The target is the 2-oxoacid dehydrogenase acyltransferase catalytic domain-containing protein from Actinomycetota.

Target sequence: MSEPTDLVTPPADVTVAEGTKRGTATTRVPTRVQTAIARRMAEVRATVPTWTASVDVDVQDLADRLPGGAELVDAVAKAVGVALRTHERVNGTWRDGGIETWTQANLALAVDLRGESIVLPTILDAGGQSLEGIAVRRAELQAKAHEGSLRAPDSAGPTFALIDGGAGGPDRFDAIMPPGVGAALAIGAPRRRPWVVGDELRPRLVVTLTLTADHRAIYPSHGGSFLRAVADLLEEPSGILGAA

Starting minibinder: DEELRARIEELRKDLPAFAKMIKKLEAYLKKLYKRLDEAEDRLANNSGDAAEIKAEIAAIRSKMFETKMNILLVMFVYPGDNAERQALLKQAQ

Folding the sequences together gives this model.
Amino acid sequence: MSEPTDLVTPPADVTVAEGTKRGTATTRVPTRVQTAIARRMAEVRATVPTWTASVDVDVQDLADRLPGGAELVDAVAKAVGVALRTHERVNGTWRDGGIETWTQANLALAVDLRGESIVLPTILDAGGQSLEGIAVRRAELQAKAHEGSLRAPDSAGPTFALIDGGAGGPDRFDAIMPPGVGAALAIGAPRRRPWVVGDELRPRLVVTLTLTADHRAIYPSHGGSFLRAVADLLEEPSGILGAA
Amino acid sequence: DEELRARIEELRKDLPAFAKMIKKLEAYLKKLYKRLDEAEDRLANNSGDAAEIKAEIAAIRSKMFETKMNILLVMFVYPGDNAERQALLKQAQ
């Protein structure tokens, strides 16, 4: 009621049936946007069968060692870019009845520009960029949004998508895959969790990463090994903190 | 081919409604950022009960997550690539 942009419960034509076994039943006519979402989601479900898998990652050492200007999302982007180089099957899509894969890992990174816009810029060859370079690119996109200079090429050529839910999101969520890629990774809210370090129980900063993938092109074995590789790079981050 | 053509035509009919919804959601997200900045300033300046301000910040961040996911959902409903979505956003301006 107090959120005028709520997609869930807009005021609409309603039918009310009282006294049912479920109590009062209210039926609402969906808006045009809600109808389009319903049709599209049904179409996607029928044509793009997805599966999901998650890994919980101890990012405490990474968080303590992040260089200035870099954020957790930048490190995840770097790790994904590196891991996709050796897990090429995840860096692909189902296209025209075939399994298409790509050798360059280009990450569509959902960037929230503080409400000015949400964009999915493409970080080209993320595995070949330094962590700092990825952070600089994200800062450049923030500046472009502020200046009104975002251009279509800033979002071209993605091979994989990365969706950061932020600190206010749930510990775990499933990414909605943008069109044109076969997989997307959701970054859950980082939280301090009890964790076993050696033989001790300690509070550690932990993030849950959830892969959503098109089962026609990417099998769970492909995604499972990919997720482990990403987790390993984030848990022992020397390779992504020092690599260009 | 005929199904793809019909689908594209249906998307074009929905374009103004999608653009309007994205603009509404972005405006709301911008308000949430302003409220977040104000709450964080109050916390930093010790201008109230810290526990209550932290709860307010958590609630704002939860709404920001919901709003961001709704924007992405509306953006991803279209078939095609980022270029088509960017063109639709430009047309809405």

Every structure and every effect on binding described here was predicted by computer, not measured.

## Variant 1: Positions 26 and 79

In silico, Glu26→Asn with Pro79→Met raised affinity by a large margin over the starting design. In the binder's first helix, Glu26 had rested against target Ser117, whereas Asn26 also reached Gly115 and Glu116. Removing a negative charge beside that glutamate plausibly helped.

In the second helix, Met79 settled against target Pro179, which the proline had only grazed. Nearby, binder Asp81 and Glu84 gained salt bridges to target Arg40. Neither change could be credited alone, and both were carried forward in the new parent.

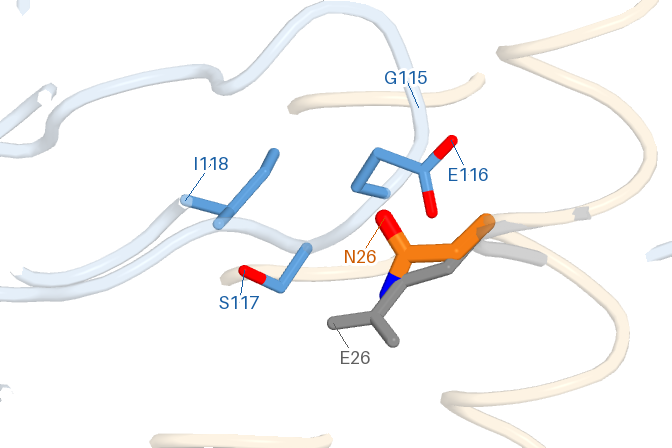
Glu26→Asn beside target Gly115, Glu116, Ser117 and Ile118, with the old side chain in gray, the new one in orange and target residues in blue. In every panel, a dashed line is a polar contact in that particular model; a bond that most other predictions lack is treated as absent in the text.

## Variant 2: Positions 33, 75 and 79

When Tyr33→Gln, Met75→Phe and Met79→Pro were applied, predicted binding fell sharply. The binder shifted on the target. Gln33 lacked the tyrosine's hydrogen bond to target Asp112, Phe75 only brushed the target's Ile118 where methionine had packed, and Pro79 let go of target Pro179. The proline may also have disturbed its helix, though the causes could not be separated. The parent was kept.

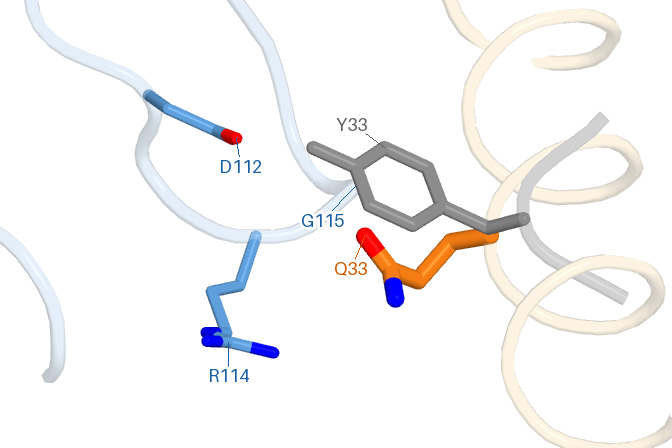
Tyr33→Gln with target Asp112, Arg114 and Gly115.

## Variant 3: Positions 13 and 81

Once Lys13→Leu and Asp81→Asn were introduced, the modelled binder was neither tighter nor weaker than the parent, which stayed. Either side chain at position 13 merely skimmed target Arg32. Asn81 replaced the salt bridge to target Arg40 with a hydrogen bond, suggesting that a neutral polar partner was enough there.

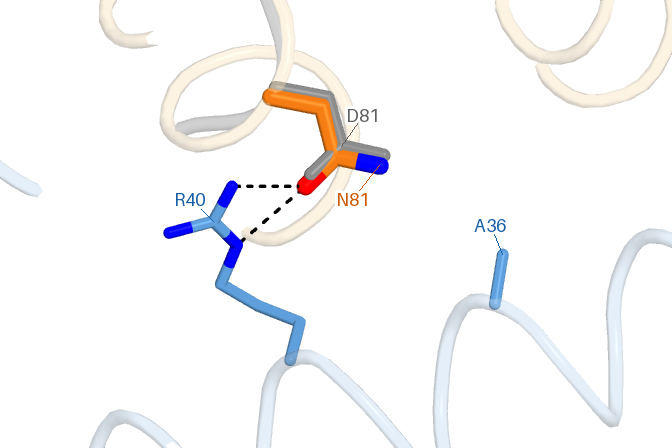
Asp81→Asn with target Ala36 and Arg40.

## Variant 4: Positions 7, 27 and 84

With Arg7→Lys, Ala27→Ile and Glu84→Asp, the predicted interface was about as good as the parent's, and the changes were left behind. Lys7 lost a salt bridge to target Glu43 but also escaped the like charge of target Arg40, perhaps an even trade. Asp84 preserved the glutamate's bridge to Arg40, and Ile27 made little more contact with target Gly115 than alanine had.

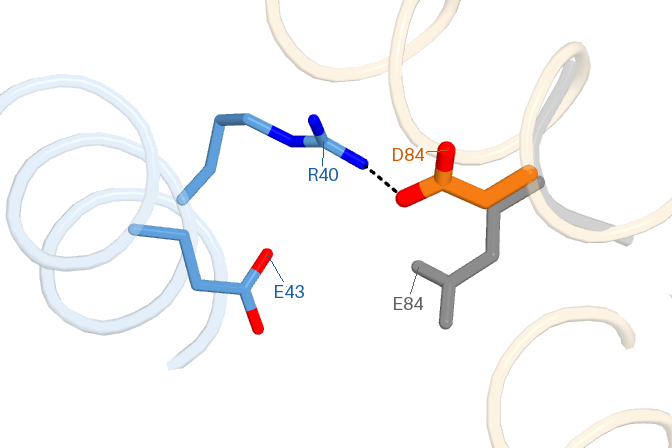
Glu84→Asp with target Arg40 and Glu43.

## Variant 5: Positions 10, 14 and 25

Following Glu10→Tyr, Asp14→Asn and Leu25→Thr, the binder was predicted to hold the target as tightly as the parent did. Salt bridges from the first helix to target Arg32 and Arg39 disappeared, although Tyr10 lay against Arg39 instead. Thr25 gave up a faint contact with target Leu7. Exposed salt bridges compete with water, which may explain why these were dispensable. The parent remained in place.

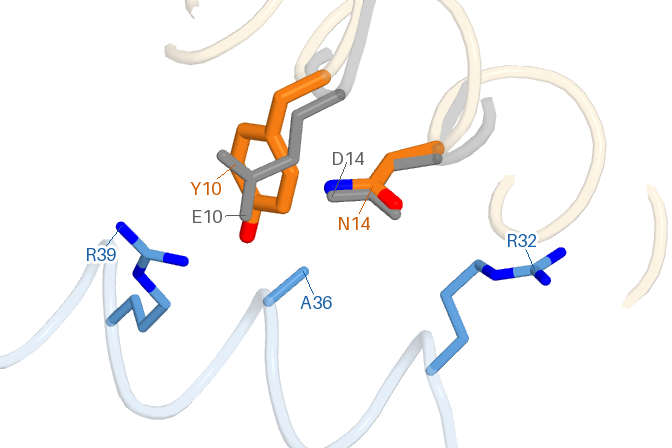
Asp14→Asn and Glu10→Tyr with target Arg32, Ala36 and Arg39.

## Variant 6: Positions 18, 78 and 80

In the model, Phe18→Leu, Tyr78→His and Gly80→Met together raised affinity. Gly80 had offered target Arg40 a backbone hydrogen bond. Met80 instead laid its side chain against the target's Arg40, Val44 and Pro179, spanning a helix and a loop. Leu18 kept target Ala36 but lost Val33, and position 78 had no lasting contact before or after.

The added nonpolar packing made Met80 the likeliest contributor, though it was not tested alone. All three changes passed into the new parent.

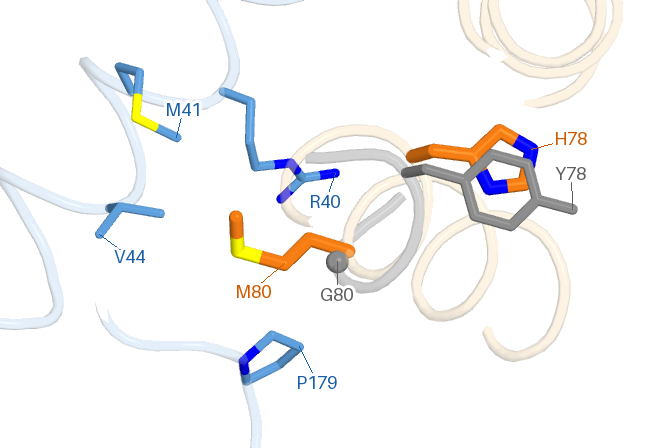
Gly80→Met and Tyr78→His with target Arg40, Met41, Val44 and Pro179.

## Variant 7: Positions 14, 21 and 75

Applying Asp14→Ser, Met21→Leu and Met75→Arg sent computed binding down, so the parent stood. Ser14 lost the salt bridge to target Arg32, while Leu21 retained target Leu7 and Val33 and added Asp6. Arg75 traded methionine's packing on target Ile118 for a hydrogen bond to its backbone and contact with Leu120. A charge among those nonpolar side chains may have been costly, but binder Arg7 and Glu10 also lost their salt bridges.

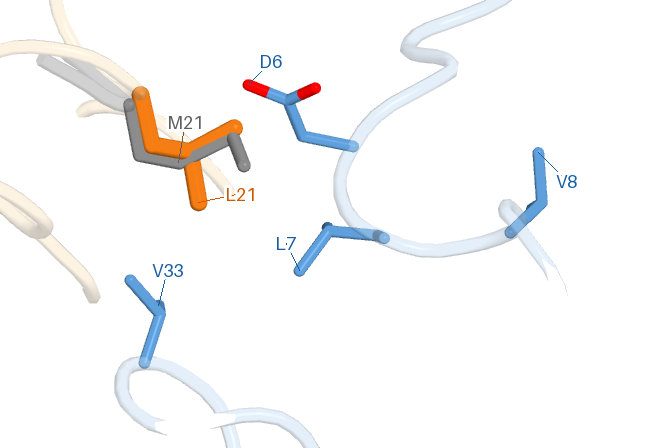
Met21→Leu with target Asp6, Leu7, Val8 and Val33.

## Variant 8: Positions 76 and 77

Once Phe76→Val and Val77→His were in place, the design became a weaker predicted binder and was dropped. Phe76, in the second helix, had spread across the target's Leu120, Ile176, Met177 and Pro178. The smaller valine reached only Ile176 and Pro178. His77 kept target Ile37 and Arg40, adding Met41 and a hydrogen bond to the Ile37 backbone. Those gains apparently did not make up for the missing phenyl ring, or histidine suited this spot poorly.

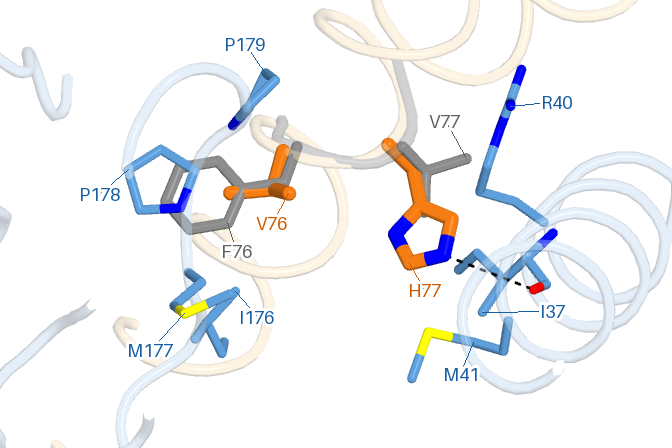
Phe76→Val and Val77→His with target Ile37, Arg40, Met41 and Ile176 through Pro179.

## Variant 9: Positions 29 and 33

The computed interface for Leu29→Gln with Tyr33→Val roughly matched that of the parent, which was retained. Gln29 left target Gly115, and Val33 lost both the hydrogen bond to target Asp112 and the packing on Arg114. Meanwhile, binder Ile22 and Asn26 found new contacts along the same stretch, possibly compensating. This tolerance suggested that losing the tyrosine was not enough to explain variant 2.

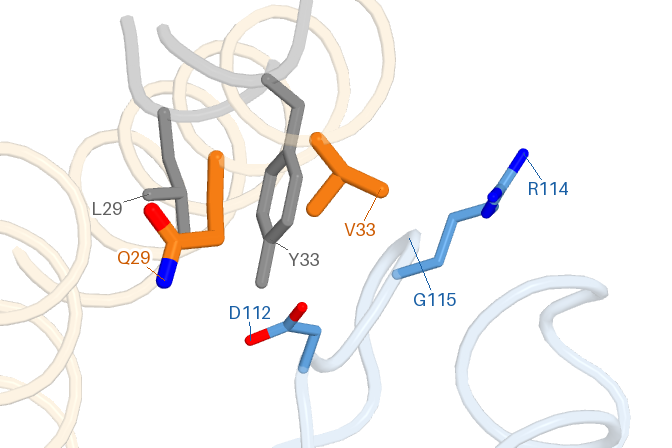
Tyr33→Val and Leu29→Gln with target Asp112, Arg114 and Gly115.

## Variant 10: Positions 25, 35 and 68

Following Leu25→Pro, Arg35→Gly and Lys68→Asp, the binder was expected to bind far less tightly, and the parent stayed. The variant could not be placed reliably on the target, so its contacts were unknown. In the parent, Leu25 had touched target Leu7, Lys68 had lain against target Asp112 and Ile118, and Arg35 had no regular partner. Proline and glycine could have destabilized the first helix, and Asp68 could have repelled Asp112.

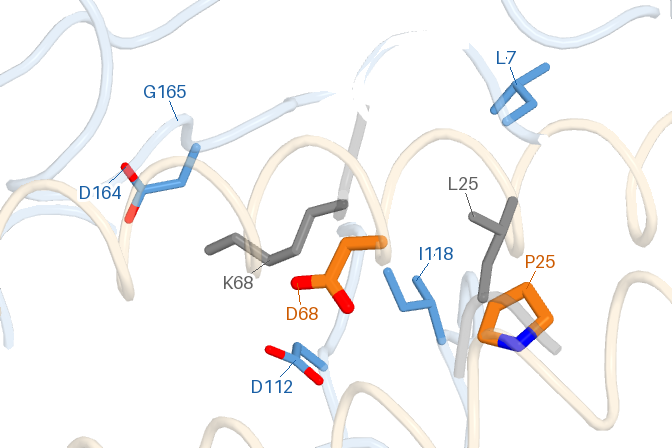
Lys68→Asp and Leu25→Pro, laid onto the parent's pose, with target Leu7, Asp112, Ile118, Asp164 and Gly165.

## Variant 11: Positions 13 and 35

In silico, Lys13→Asp with Arg35→Trp left affinity essentially unaltered, and neither was adopted. Asp13 removed a like charge beside target Arg32 but was hardly in contact with it and formed no salt bridge. Trp35 picked up Met1 at the very start of the target chain. Both positions appeared peripheral to the interface.

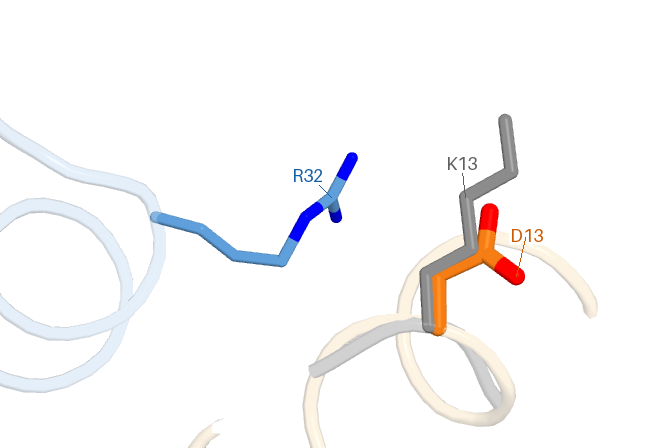
Lys13→Asp with target Arg32.

## Variant 12: Positions 26, 33 and 81

When Asn26→Asp, Tyr33→Trp and Asp81→Asn were applied, predicted binding stayed flat, leaving the parent unchanged. Trp33 kept a hydrogen bond to target Asp112 and extended its packing to Leu113 and Gly115, but binder Lys30 lost its salt bridge to target Glu116. Asn81 again hydrogen-bonded to target Arg40.

Asp26 formed a hydrogen bond to the backbone of target Ser117. An acid was evidently tolerable here, which weakened the case for charge removal as the explanation of variant 1.

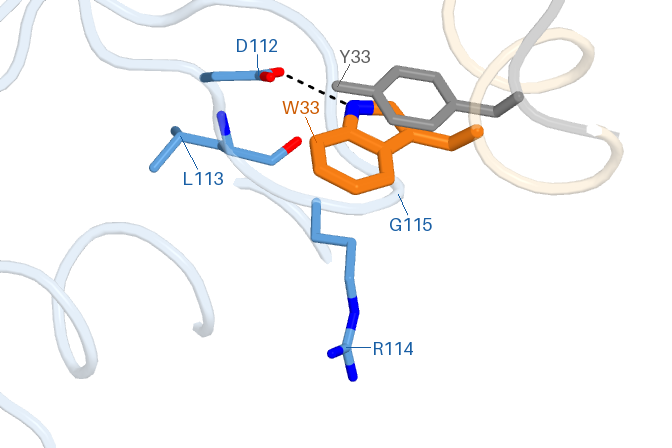
Tyr33→Trp with target Asp112, Leu113, Arg114 and Gly115.

## Variant 13: Positions 62 and 69

With Ser62→Glu and Met69→Lys introduced, the modelled binder became weaker, and the parent was kept. Position 62 only grazed target Gly168 in either form. Met69 had nestled against target Ile163 and Phe173, whereas Lys69 held on to nothing consistently. The likely cost was putting a charge where a nonpolar surface needed covering, despite new contacts from binder Thr67 and Asn70 to target Thr5.

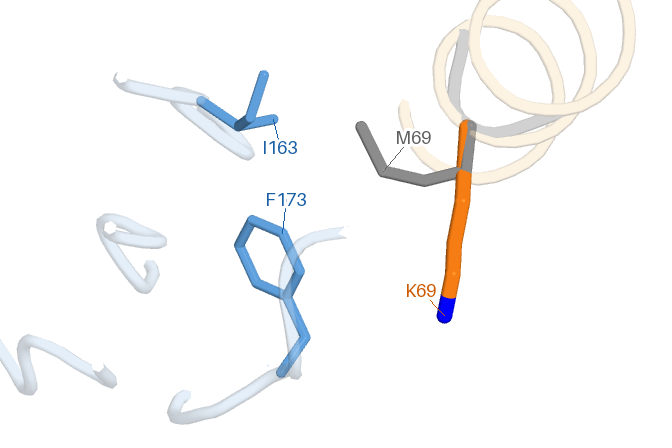
Met69→Lys with target Ile163 and Phe173.

## Variant 14: Positions 18, 66 and 68

For Leu18→Ala, Glu66→Asp and Lys68→Ala, the predicted interface was on a par with the parent's, so nothing was carried forward. Ala18 lost target Ala36, Asp66 lost a light touch on target Thr5, and Ala68 no longer reached target Asp112 or Ile118. The lysine therefore looked optional, hinting that variant 10 suffered from what it introduced more than from what it removed.

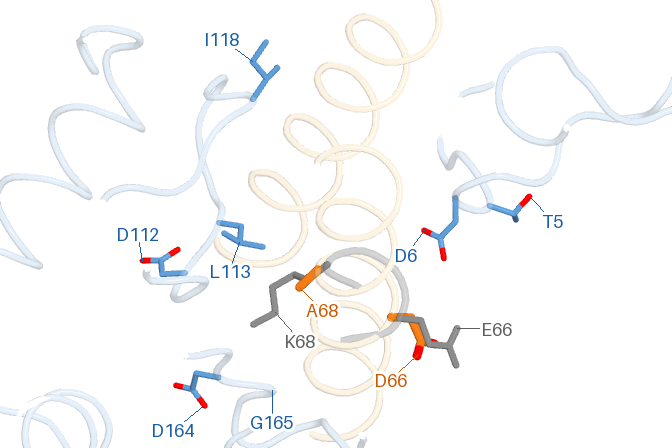
Lys68→Ala and Glu66→Asp with target Thr5, Asp6, Asp112, Leu113, Ile118, Asp164 and Gly165.

## Variant 15: Positions 14 and 70

Following Asp14→Asn and Asn70→Asp, the binder was expected to bind about as tightly as the parent, which it did not replace. Asn14 swapped the salt bridge to target Arg32 for a hydrogen bond, and Asp70 lost contact with target Leu7. As in variant 5, position 14 did not seem to need a charge.

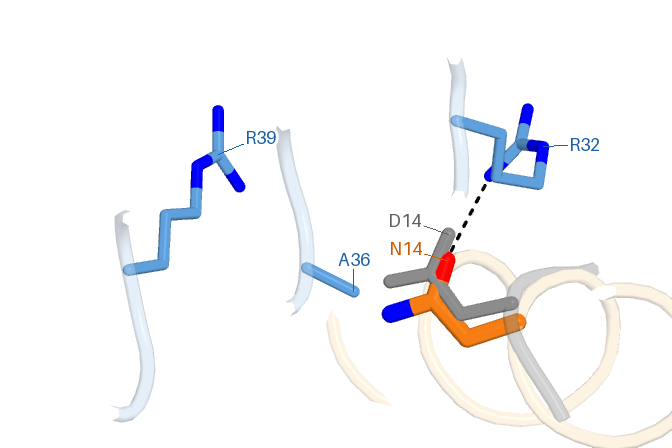
Asp14→Asn with target Arg32, Ala36 and Arg39.

## Variant 16: Positions 10, 14 and 65

In the model, Glu10→Phe, Asp14→Glu and Phe65→Lys lowered affinity, and they were discarded. Phe10 rested against target Arg39, while Glu14 bridged to that arginine instead of Arg32. Phe65 had covered the target's Gly165, Gly169, Pro170 and Phe173. Lys65 moved to Gly166, Ala167 and Gly168, abandoning the proline and the aromatic ring. Since variant 5 had tolerated similar lost salt bridges, position 65 was the main suspect.

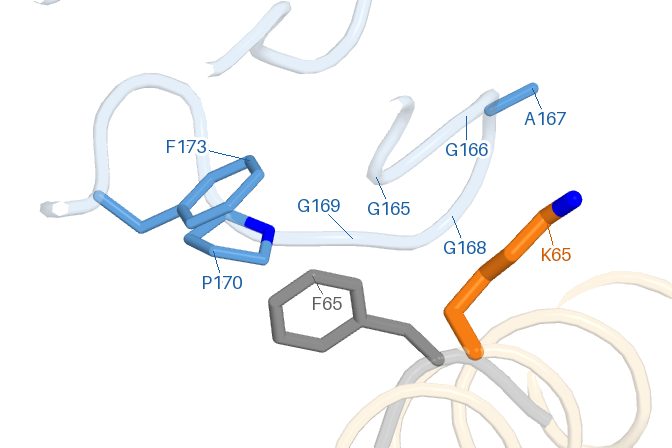
Phe65→Lys with the target loop from Gly165 to Pro170 and with Phe173.

## What the predictions favor

The best design overall was variant 6, with a confidently modelled interface and far stronger predicted binding than the starting design. It carried Phe18→Leu, Glu26→Asn, Tyr78→His, Pro79→Met and Gly80→Met.

Final sequence: DEELRARIEELRKDLPALAKMIKKLNAYLKKLYKRLDEAEDRLANNSGDAAEIKAEIAAIRSKMFETKMNILLVMFVHMMDNAERQALLKQAQ

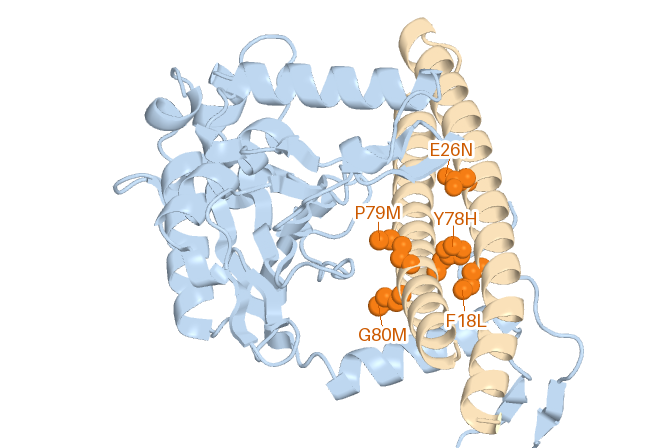
The final complex, with the target in pale blue, the binder in pale orange and side chains that differ from the start as orange spheres.

Because changes came in groups, the roles of single positions remained inferences. Around the edges, the predictions allowed considerable freedom. Binder positions 13, 18, 29 and 33 accepted quite different side chains, and the salt bridges from positions 10, 14 and 81 to target arginines were replaceable.

Above all, the predictions favored a nonpolar face on the binder's second helix. That meant an aromatic ring at 65 against target Pro170 and Phe173, a methionine-like chain at 69 against Ile163 and Phe173, and a large ring at 76 against Leu120 and Ile176 through Pro178. Flexible methionines suited position 75, beside target Ile118, and positions 79 and 80, around target Pro179. Binder Ile71, Leu72 and Leu73 completed this face but were never varied. The things to avoid were charges at 65, 69 or 75, a smaller side chain at 76 paired with a polar one at 77, and probably helix-breaking residues or an acid facing target Asp112 from position 68.